The binder covers a broad surface of a bacterial transposase IS200-like domain-containing protein: the face and edge of a sheet, the neighboring loops, and a helix leading into the C-terminal tail. It is a 75-residue minibinder with four helices and a short strand.

Target sequence: MRIQHLNHSTYQHQYHIVWGTRGRRKILQSYVLPELKKSLHNTCKKYPTLWIDTVNTDQDHVHLQMGIPPNITVADAVQKLKACSSFALQKRFKFIREIYLEKDGIWSVGYFSSTIGLNETQLRKYIQWQGKRDKPRQFKLF

Starting binder sequence: QEYSEIEIEIRVLELALADPDLAEFFMENYAVPVPDPGAEDDEYYEDENSEEYKFELFLKGLEFRLIDAEKELAQ

Predicted starting complex, target first:
Amino acid sequence: MRIQHLNHSTYQHQYHIVWGTRGRRKILQSYVLPELKKSLHNTCKKYPTLWIDTVNTDQDHVHLQMGIPPNITVADAVQKLKACSSFALQKRFKFIREIYLEKDGIWSVGYFSSTIGLNETQLRKYIQWQGKRDKPRQFKLF
Amino acid sequence: QEYSEIEIEIRVLELALADPDLAEFFMENYAVPVPDPGAEDDEYYEDENSEEYKFELFLKGLEFRLIDAEKELAQ
Repeated sequence: MRIQHLNHSTYQHQYHIVWGTRGRRKILQSYVLPELKKSLHNTCKKYPTLWIDTVNTDQDHVHLQMGIPPNITVADAVQKLKACSSFALQKRFKFIREIYLEKDGIWSVGYFSSTIGLNETQLRKYIQWQGKRDKPRQFKLF
Repeated sequence: QEYSEIEIEIRVLELALADPDLAEFFMENYAVPVPDPGAEDDEYYEDENSEEYKFELFLKGLEFRLIDAEKELAQ
């Protein structure tokens, strides 16, 4: 009797999450990024059902591709990630503490998230929506 | 020619980044801005509550997703 291959799937809702620095301050310099990534991963150690797939930044934005299980809201996950990273960066980097005169943290309010990869379905809905208005644009996907 | 799901996503992302009307449609219909529960009184950065800022943040998200999607395709 042959042993079947075990298919092991971990159910996770994948999210793309973006937020910015308070006041659009360009604090996310290359030498800051290791501590930022460490603090975000440390949040996932405290809440081990969270899983970060990728971290991207520019000088004033953070982007996460991550898994969040259905029993945790995106807002709660983001709140934890923002709180932990704000504390870590302010503890490590004096210039960050000097920029932010108030103790509200280093991140701006709010964030955007999406669970859906973009595909032809959403584009077709846009074309249909345009067609109900006026002259629809012509799109050539390839 | 048949294109993979990731190739299609990359092309749709490129189209949205080139066309603000398409990007705005995507934001309004497929992205969900969720307020931070503890930050409703941030008066010092009022322009960060504007619709322009929310759209800027969404566009940055598309840019970052495109970067990741291109890396996935290269694997």

All structures here, and all verdicts on whether binding strengthens, weakens or holds, come from computation rather than measurement. Each trial mutates the binder and is compared with the baseline, the best design up to that point.

## Trial 1: Position 58

What does a hydroxyl in helix 4, added by Phe58→Tyr, do? Predicted affinity rises, and Tyr58 joins the baseline. Both rings only graze the target's Phe112, so the contacts do not explain the gain.

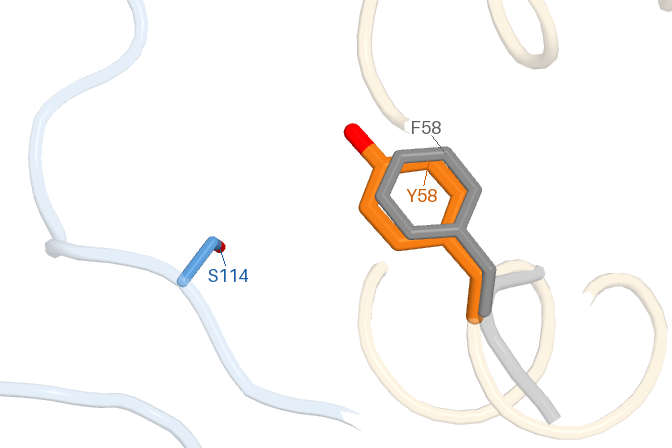
Phe58→Tyr near the target's Ser114, with the old side chain gray, the new one orange and target residues blue. These views use one predicted model apiece and draw its polar contacts as dashes; a bond that most other predictions lack is treated as absent in the text.

## Trial 2: Position 64

Can a flexible chain replace a ring in helix 4, as in Phe64→Met? The variant underperforms badly in silico and is dropped. Phe64 lies across the target's Asn56, Thr57, Asp58, His61 and His63, whereas the methionine variant cannot be placed reliably. This patch of sheet probably suits a broad, flat side chain.

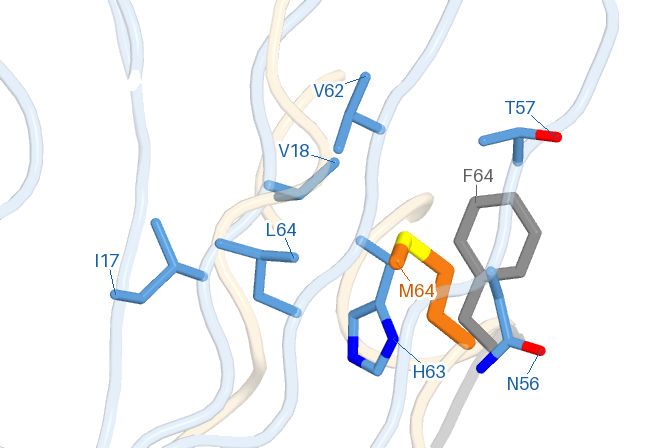
Phe64→Met, overlaid on the earlier pose, near the target's Asn56, Thr57 and His63.

## Trial 3: Positions 8 and 57

How does Ile8→Lys + Leu57→Ile fare? Predicted affinity falls, so neither is kept. In helix 1, Ile8 rests on the target's Asn119, while lysine just brushes Glu120. In helix 4, Leu57 meets the target's Val18, Trp19, Tyr111 and Phe112; isoleucine keeps only Phe112 and adds His61. The binder's Tyr53 also loses its hydrogen bond to the target's Ser108. Earlier branching may fit the hydrophobic patch less well, but either mutation could be responsible.

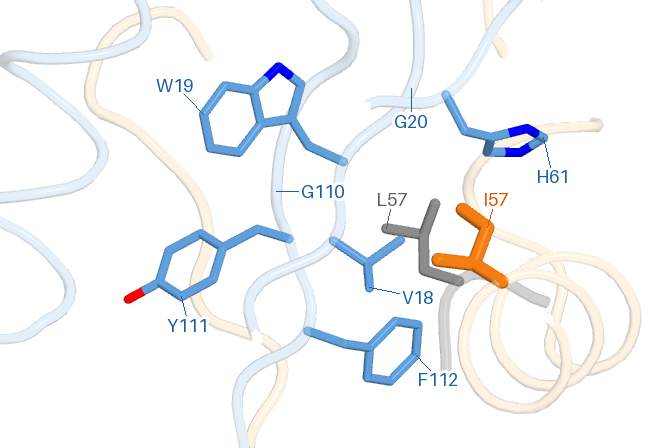
Leu57→Ile among the target's Val18, Trp19, His61 and Phe112.

## Trial 4: Position 12

What follows when Val12→Ile adds a carbon in helix 1? The mutation is computed to be favorable and is carried forward. Both residues sit against the target's Leu118 and Asn119, and isoleucine may fill that space better. The gain comes even though the binder's Ile8 and Tyr53 lose contact with the target's Asn119 and Ser108, respectively.

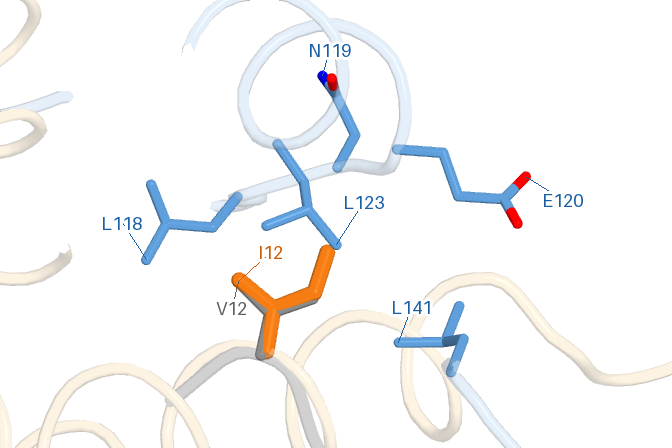
Val12→Ile beside the target's Leu118 and Asn119.

## Trial 5: Position 34

Does the binder's strand accept the similarly shaped but polar residue of Val34→Thr? Predicted affinity falls steeply, and valine stays. Val34 pairs its backbone with the target's Tyr111 and nestles against that residue; with threonine, no dependable complex emerges. A hydroxyl may be costly to bury here.

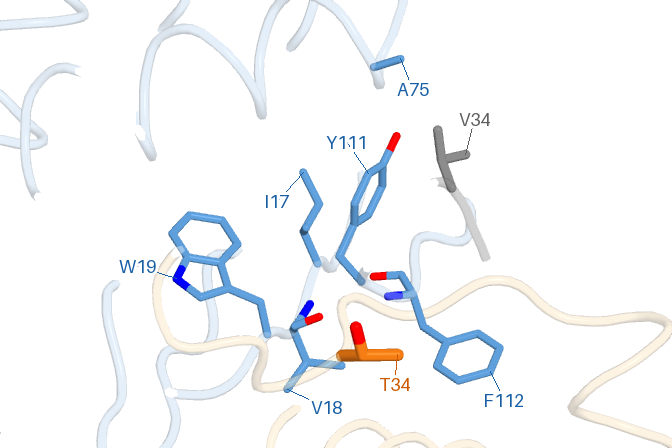
Val34→Thr, overlaid on the earlier pose, near the target's Trp19 and Tyr111.

## Trial 6: Position 64

What does Phe64→Met do now that the baseline carries Ile12? It underperforms in silico again, though less severely, and is discarded. This time methionine can be placed: it touches the target's Asn56 and His63 but gives up Thr57, Asp58 and His61, supporting the idea that the ring's breadth matters.

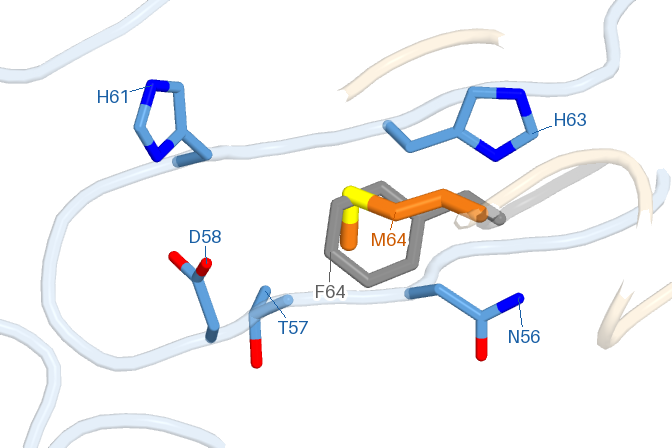
Phe64→Met against the target's Asn56, Thr57, Asp58, His61 and His63.

## Trial 7: Position 11

How does helix 1 take the bulky ring of Arg11→Trp? The change is computed to be strongly unfavorable and is not adopted. Arg11 lies along the target's Leu141 and Phe142 and hydrogen-bonds to the Leu141 backbone. Tryptophan meets the target's Leu123 instead, and the binder shifts. Arginine's long reach and polar tip seem better suited to holding the tail.

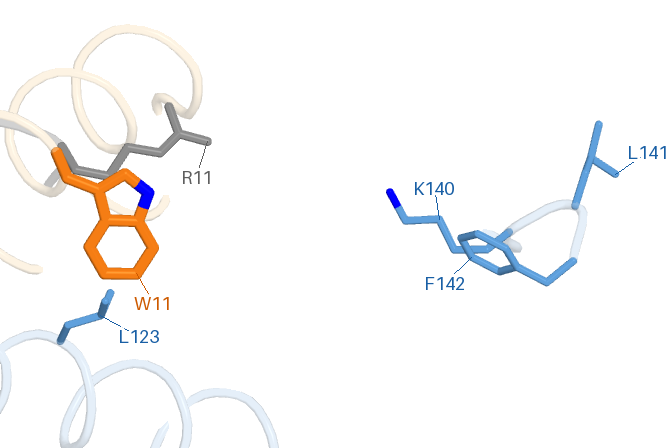
Arg11→Trp near the target's Leu123, Leu141 and Phe142.

## Trial 8: Position 25

What happens when Phe25→Glu puts a charge in helix 2? Predicted affinity drops sharply, so the baseline stands. Phe25 leans on the target's Lys125, Tyr126 and Trp129, and the glutamate variant has no trustworthy placement. Any attraction to the lysine apparently cannot replace the aromatic contact.

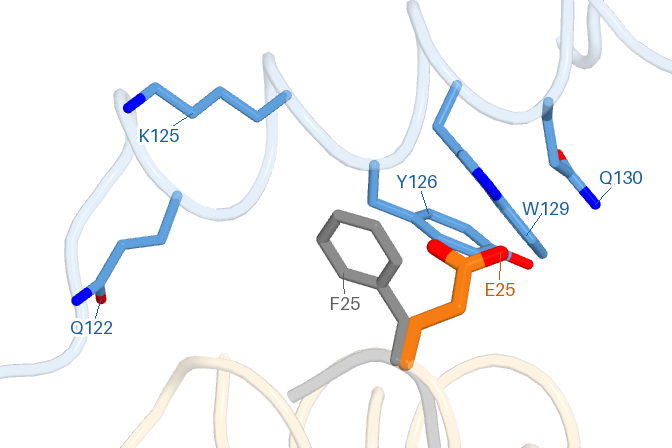
Phe25→Glu, overlaid on the earlier pose, near the target's Lys125, Tyr126 and Trp129.

## Trial 9: Positions 30 and 68

What comes of two conservative swaps, Tyr30→Phe + Asp68→Glu? The pair underperforms heavily in silico and is set aside. Tyr30, in helix 2, touches the target's Gln122, while Asp68, in helix 4, hydrogen-bonds to the target's Thr54 and Asn56. The variant's position is uncertain. A longer acid might misalign those bonds, but the missing hydroxyl could also matter.

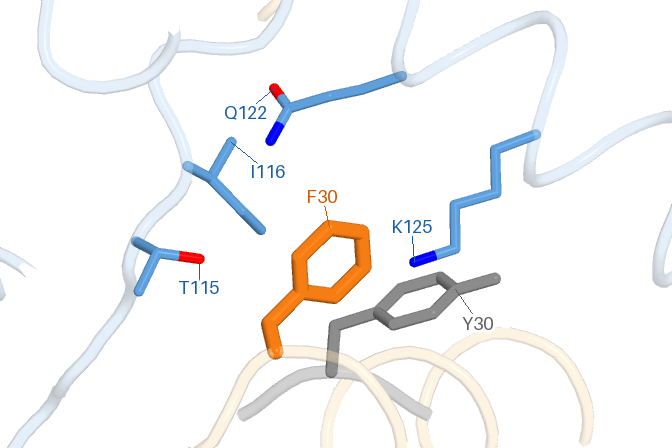
Tyr30→Phe near the target's Gln122 and Lys125.

## Trial 10: Position 25

Is a small hydrophobic residue enough in Phe25→Val? Predicted affinity falls far below the baseline, and Phe25 remains. As with glutamate, the complex cannot be modelled with confidence. Together, the variants suggest that the target's Lys125, Tyr126 and Trp129 need a large, probably aromatic partner.

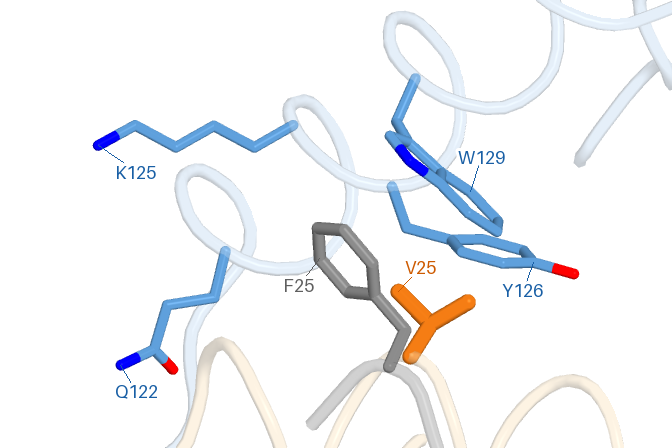
Phe25→Val, overlaid on the earlier pose, near the target's Lys125, Tyr126 and Trp129.

## Trial 11: Positions 13 and 49

How does the binder respond to Leu13→Arg + Asn49→His? The combination is computed to be very unfavorable and is dropped. In helix 1, Leu13 touches the target's Leu118, but arginine finds no stable partner. In helix 3, Asn49 has no lasting contact and histidine merely skims the target's Val109. Other contacts rearrange, including loss of the bond from the binder's Asp68 to the target's Thr54. Losing the leucine pairing is a plausible cause, though it is not isolated.

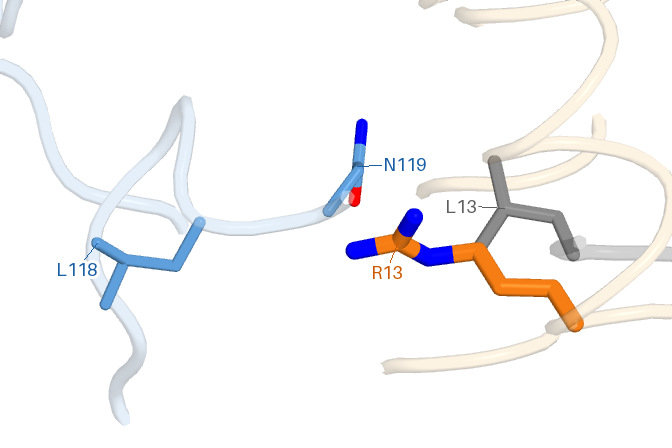
Leu13→Arg beside the target's Leu118 and Asn119.

## Trial 12: Position 65

What does shortening a helix 4 side chain with Arg65→His do? Predicted affinity is about level, and the baseline keeps arginine. Arg65 touches the target's His16 and hydrogen-bonds to the target's Gln65; histidine both touches and bonds to His16. The binder's Glu72 gains a salt bridge to the target's Arg2, while the binder's Phe26 leaves the target's Leu123. These exchanges may cancel out.

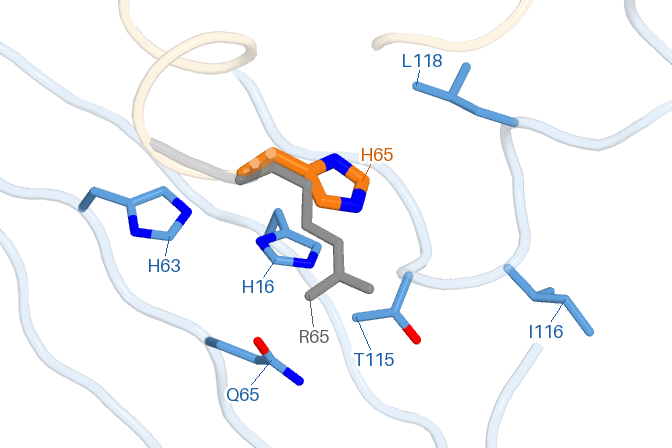
Arg65→His near the target's His16 and Gln65.

## Trial 13: Positions 13 and 31

Where does Leu13→Arg + Ala31→Ile lead? It underperforms by a wide margin in silico, and neither mutation stays. Leu13 contacts the target's Leu118, and Ala31, in the loop before the strand, lightly touches the target's Phe112, Ser113 and Ser114. The variant yields no reliable arrangement. Arg13 is shared with trial 11, which makes it suspect, but isoleucine could also crowd the strand.

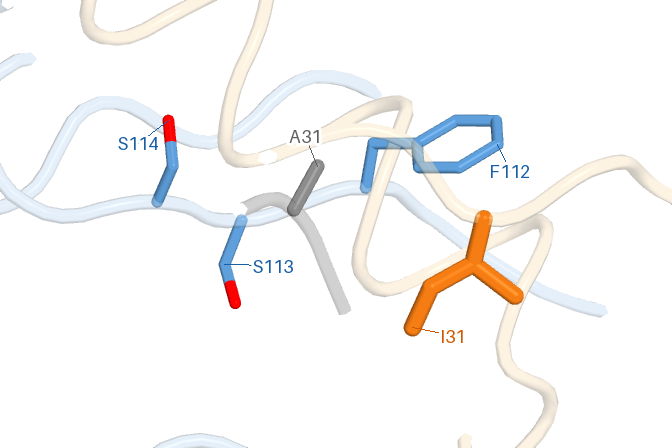
Ala31→Ile, overlaid on the earlier pose, near the target's Phe112, Ser113 and Ser114.

## Trial 14: Positions 33 and 48

What is the effect of Pro33→Tyr + Glu48→His? Predicted affinity rises greatly, and both enter the baseline. On the strand, Pro33 touches only the target's Phe112, while tyrosine spans Gly110, Tyr111 and Phe112. In helix 3, His48 keeps glutamate's hydrogen bond to the target's Gly23 backbone, loses the one to Arg24, and rests on Ser108 instead of bonding to it.

Nearby, the binder's Asp36 gains a salt bridge to the target's Lys82 and a backbone hydrogen bond to Val109, which the binder's Asp42 now also touches. Replacing proline may let the strand pair further along the sheet, although the credit belongs to the two mutations jointly.

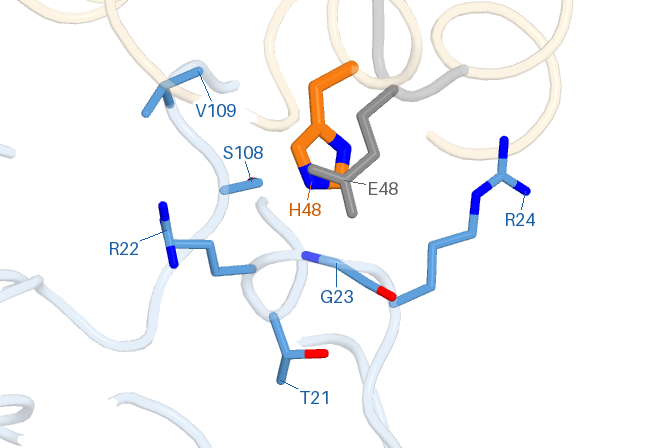
Glu48→His near the target's Gly23, Arg24 and Ser108.

## Trial 15: Position 57

How does the larger side chain of Leu57→Trp fit? It is computed to be unfavorable, so leucine remains. Tryptophan keeps the target's Phe112 but trades Val18 and Trp19 for His61, Ser108 and Gly110, and the binder's Glu43 loses its salt bridge to the target's Arg22. Isoleucine also left Val18 and Trp19, suggesting that reaching them matters more than bulk.

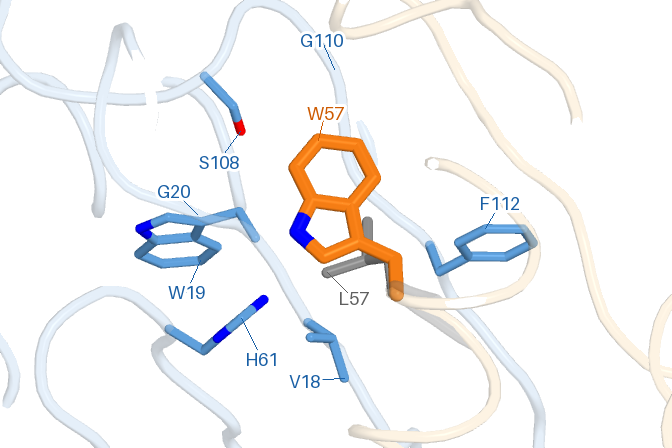
Leu57→Trp among the target's Val18, Trp19, His61 and Phe112.

## Trial 16: Positions 30 and 65

What do two amides, Tyr30→Gln + Arg65→Gln, bring? The variant roughly matches the baseline in silico and is not carried forward. Gln30 retains contact with the target's Gln122 and adds Leu118. The binder's Gln65 still touches the target's His16 but lacks arginine's hydrogen bonds, and the binder's Glu9 lets go of the target's Gly117 and Leu118. Both sites seem tolerant, though opposing effects could be hidden.

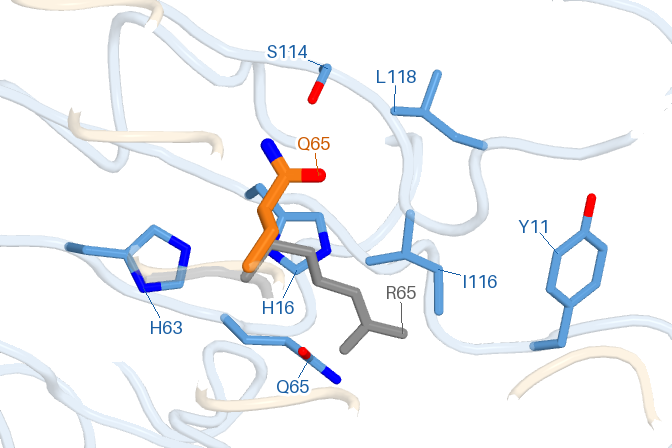
Arg65→Gln near the target's His16 and Gln65.

## Trial 17: Position 21

What does Asp21→Met do in helix 2? Predicted affinity hardly moves, and aspartate stays. Asp21 only grazes the target's Tyr126, whereas methionine settles against Tyr126 and Trp129. The contacts leave it unclear why this added hydrophobic surface brings no gain.

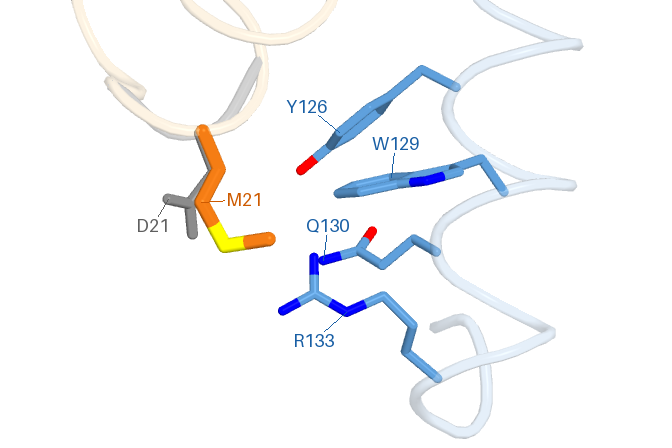
Asp21→Met beside the target's Tyr126 and Trp129.

## What the target wants

The best design comes from trial 14 and carries Val12→Ile + Pro33→Tyr + Glu48→His + Phe58→Tyr. Its predicted affinity is far above that of the start, and its interface is modelled with confidence.

Final binder sequence: QEYSEIEIEIRILELALADPDLAEFFMENYAVYVPDPGAEDDEYYEDHNSEEYKFELYLKGLEFRLIDAEKELAQ

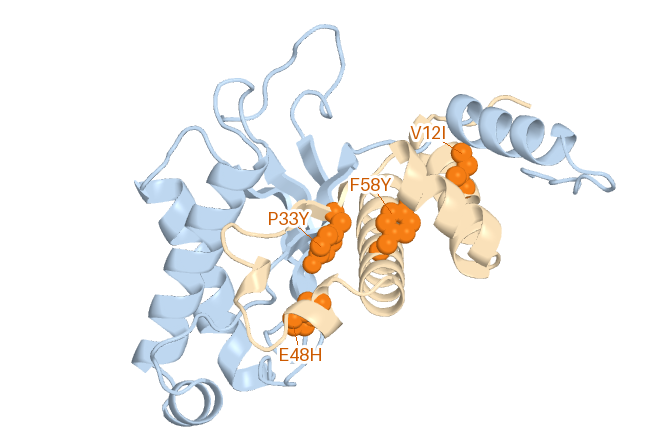
The final complex, with the target pale blue, the binder pale orange and the mutated side chains as orange spheres.

Along the target's sheet, the predictions favor a paired binder strand with hydrophobic Val34 against the target's Tyr111, and Tyr33 together with His48. In helix 4, they favor Leu57 reaching the target's Val18 and Trp19, the flat ring of Phe64 over the target's Asn56 to His63 patch, and Tyr58 for reasons that remain unclear.

Toward the target's C-terminus, they favor binder Ile12 and probably Leu13 at the target's Leu118, aromatic Phe25 at the target's Tyr126 and Trp129, and long, polar Arg11 along the tail. Binder positions 21 and 65 appear more forgiving.

The predictions argue against making binder position 34 polar, removing the rings at 25 and 64, or placing tryptophan at 11 or 57. With less certainty, because they appear only in paired mutations, they also discourage arginine at 13 and lengthening Asp68.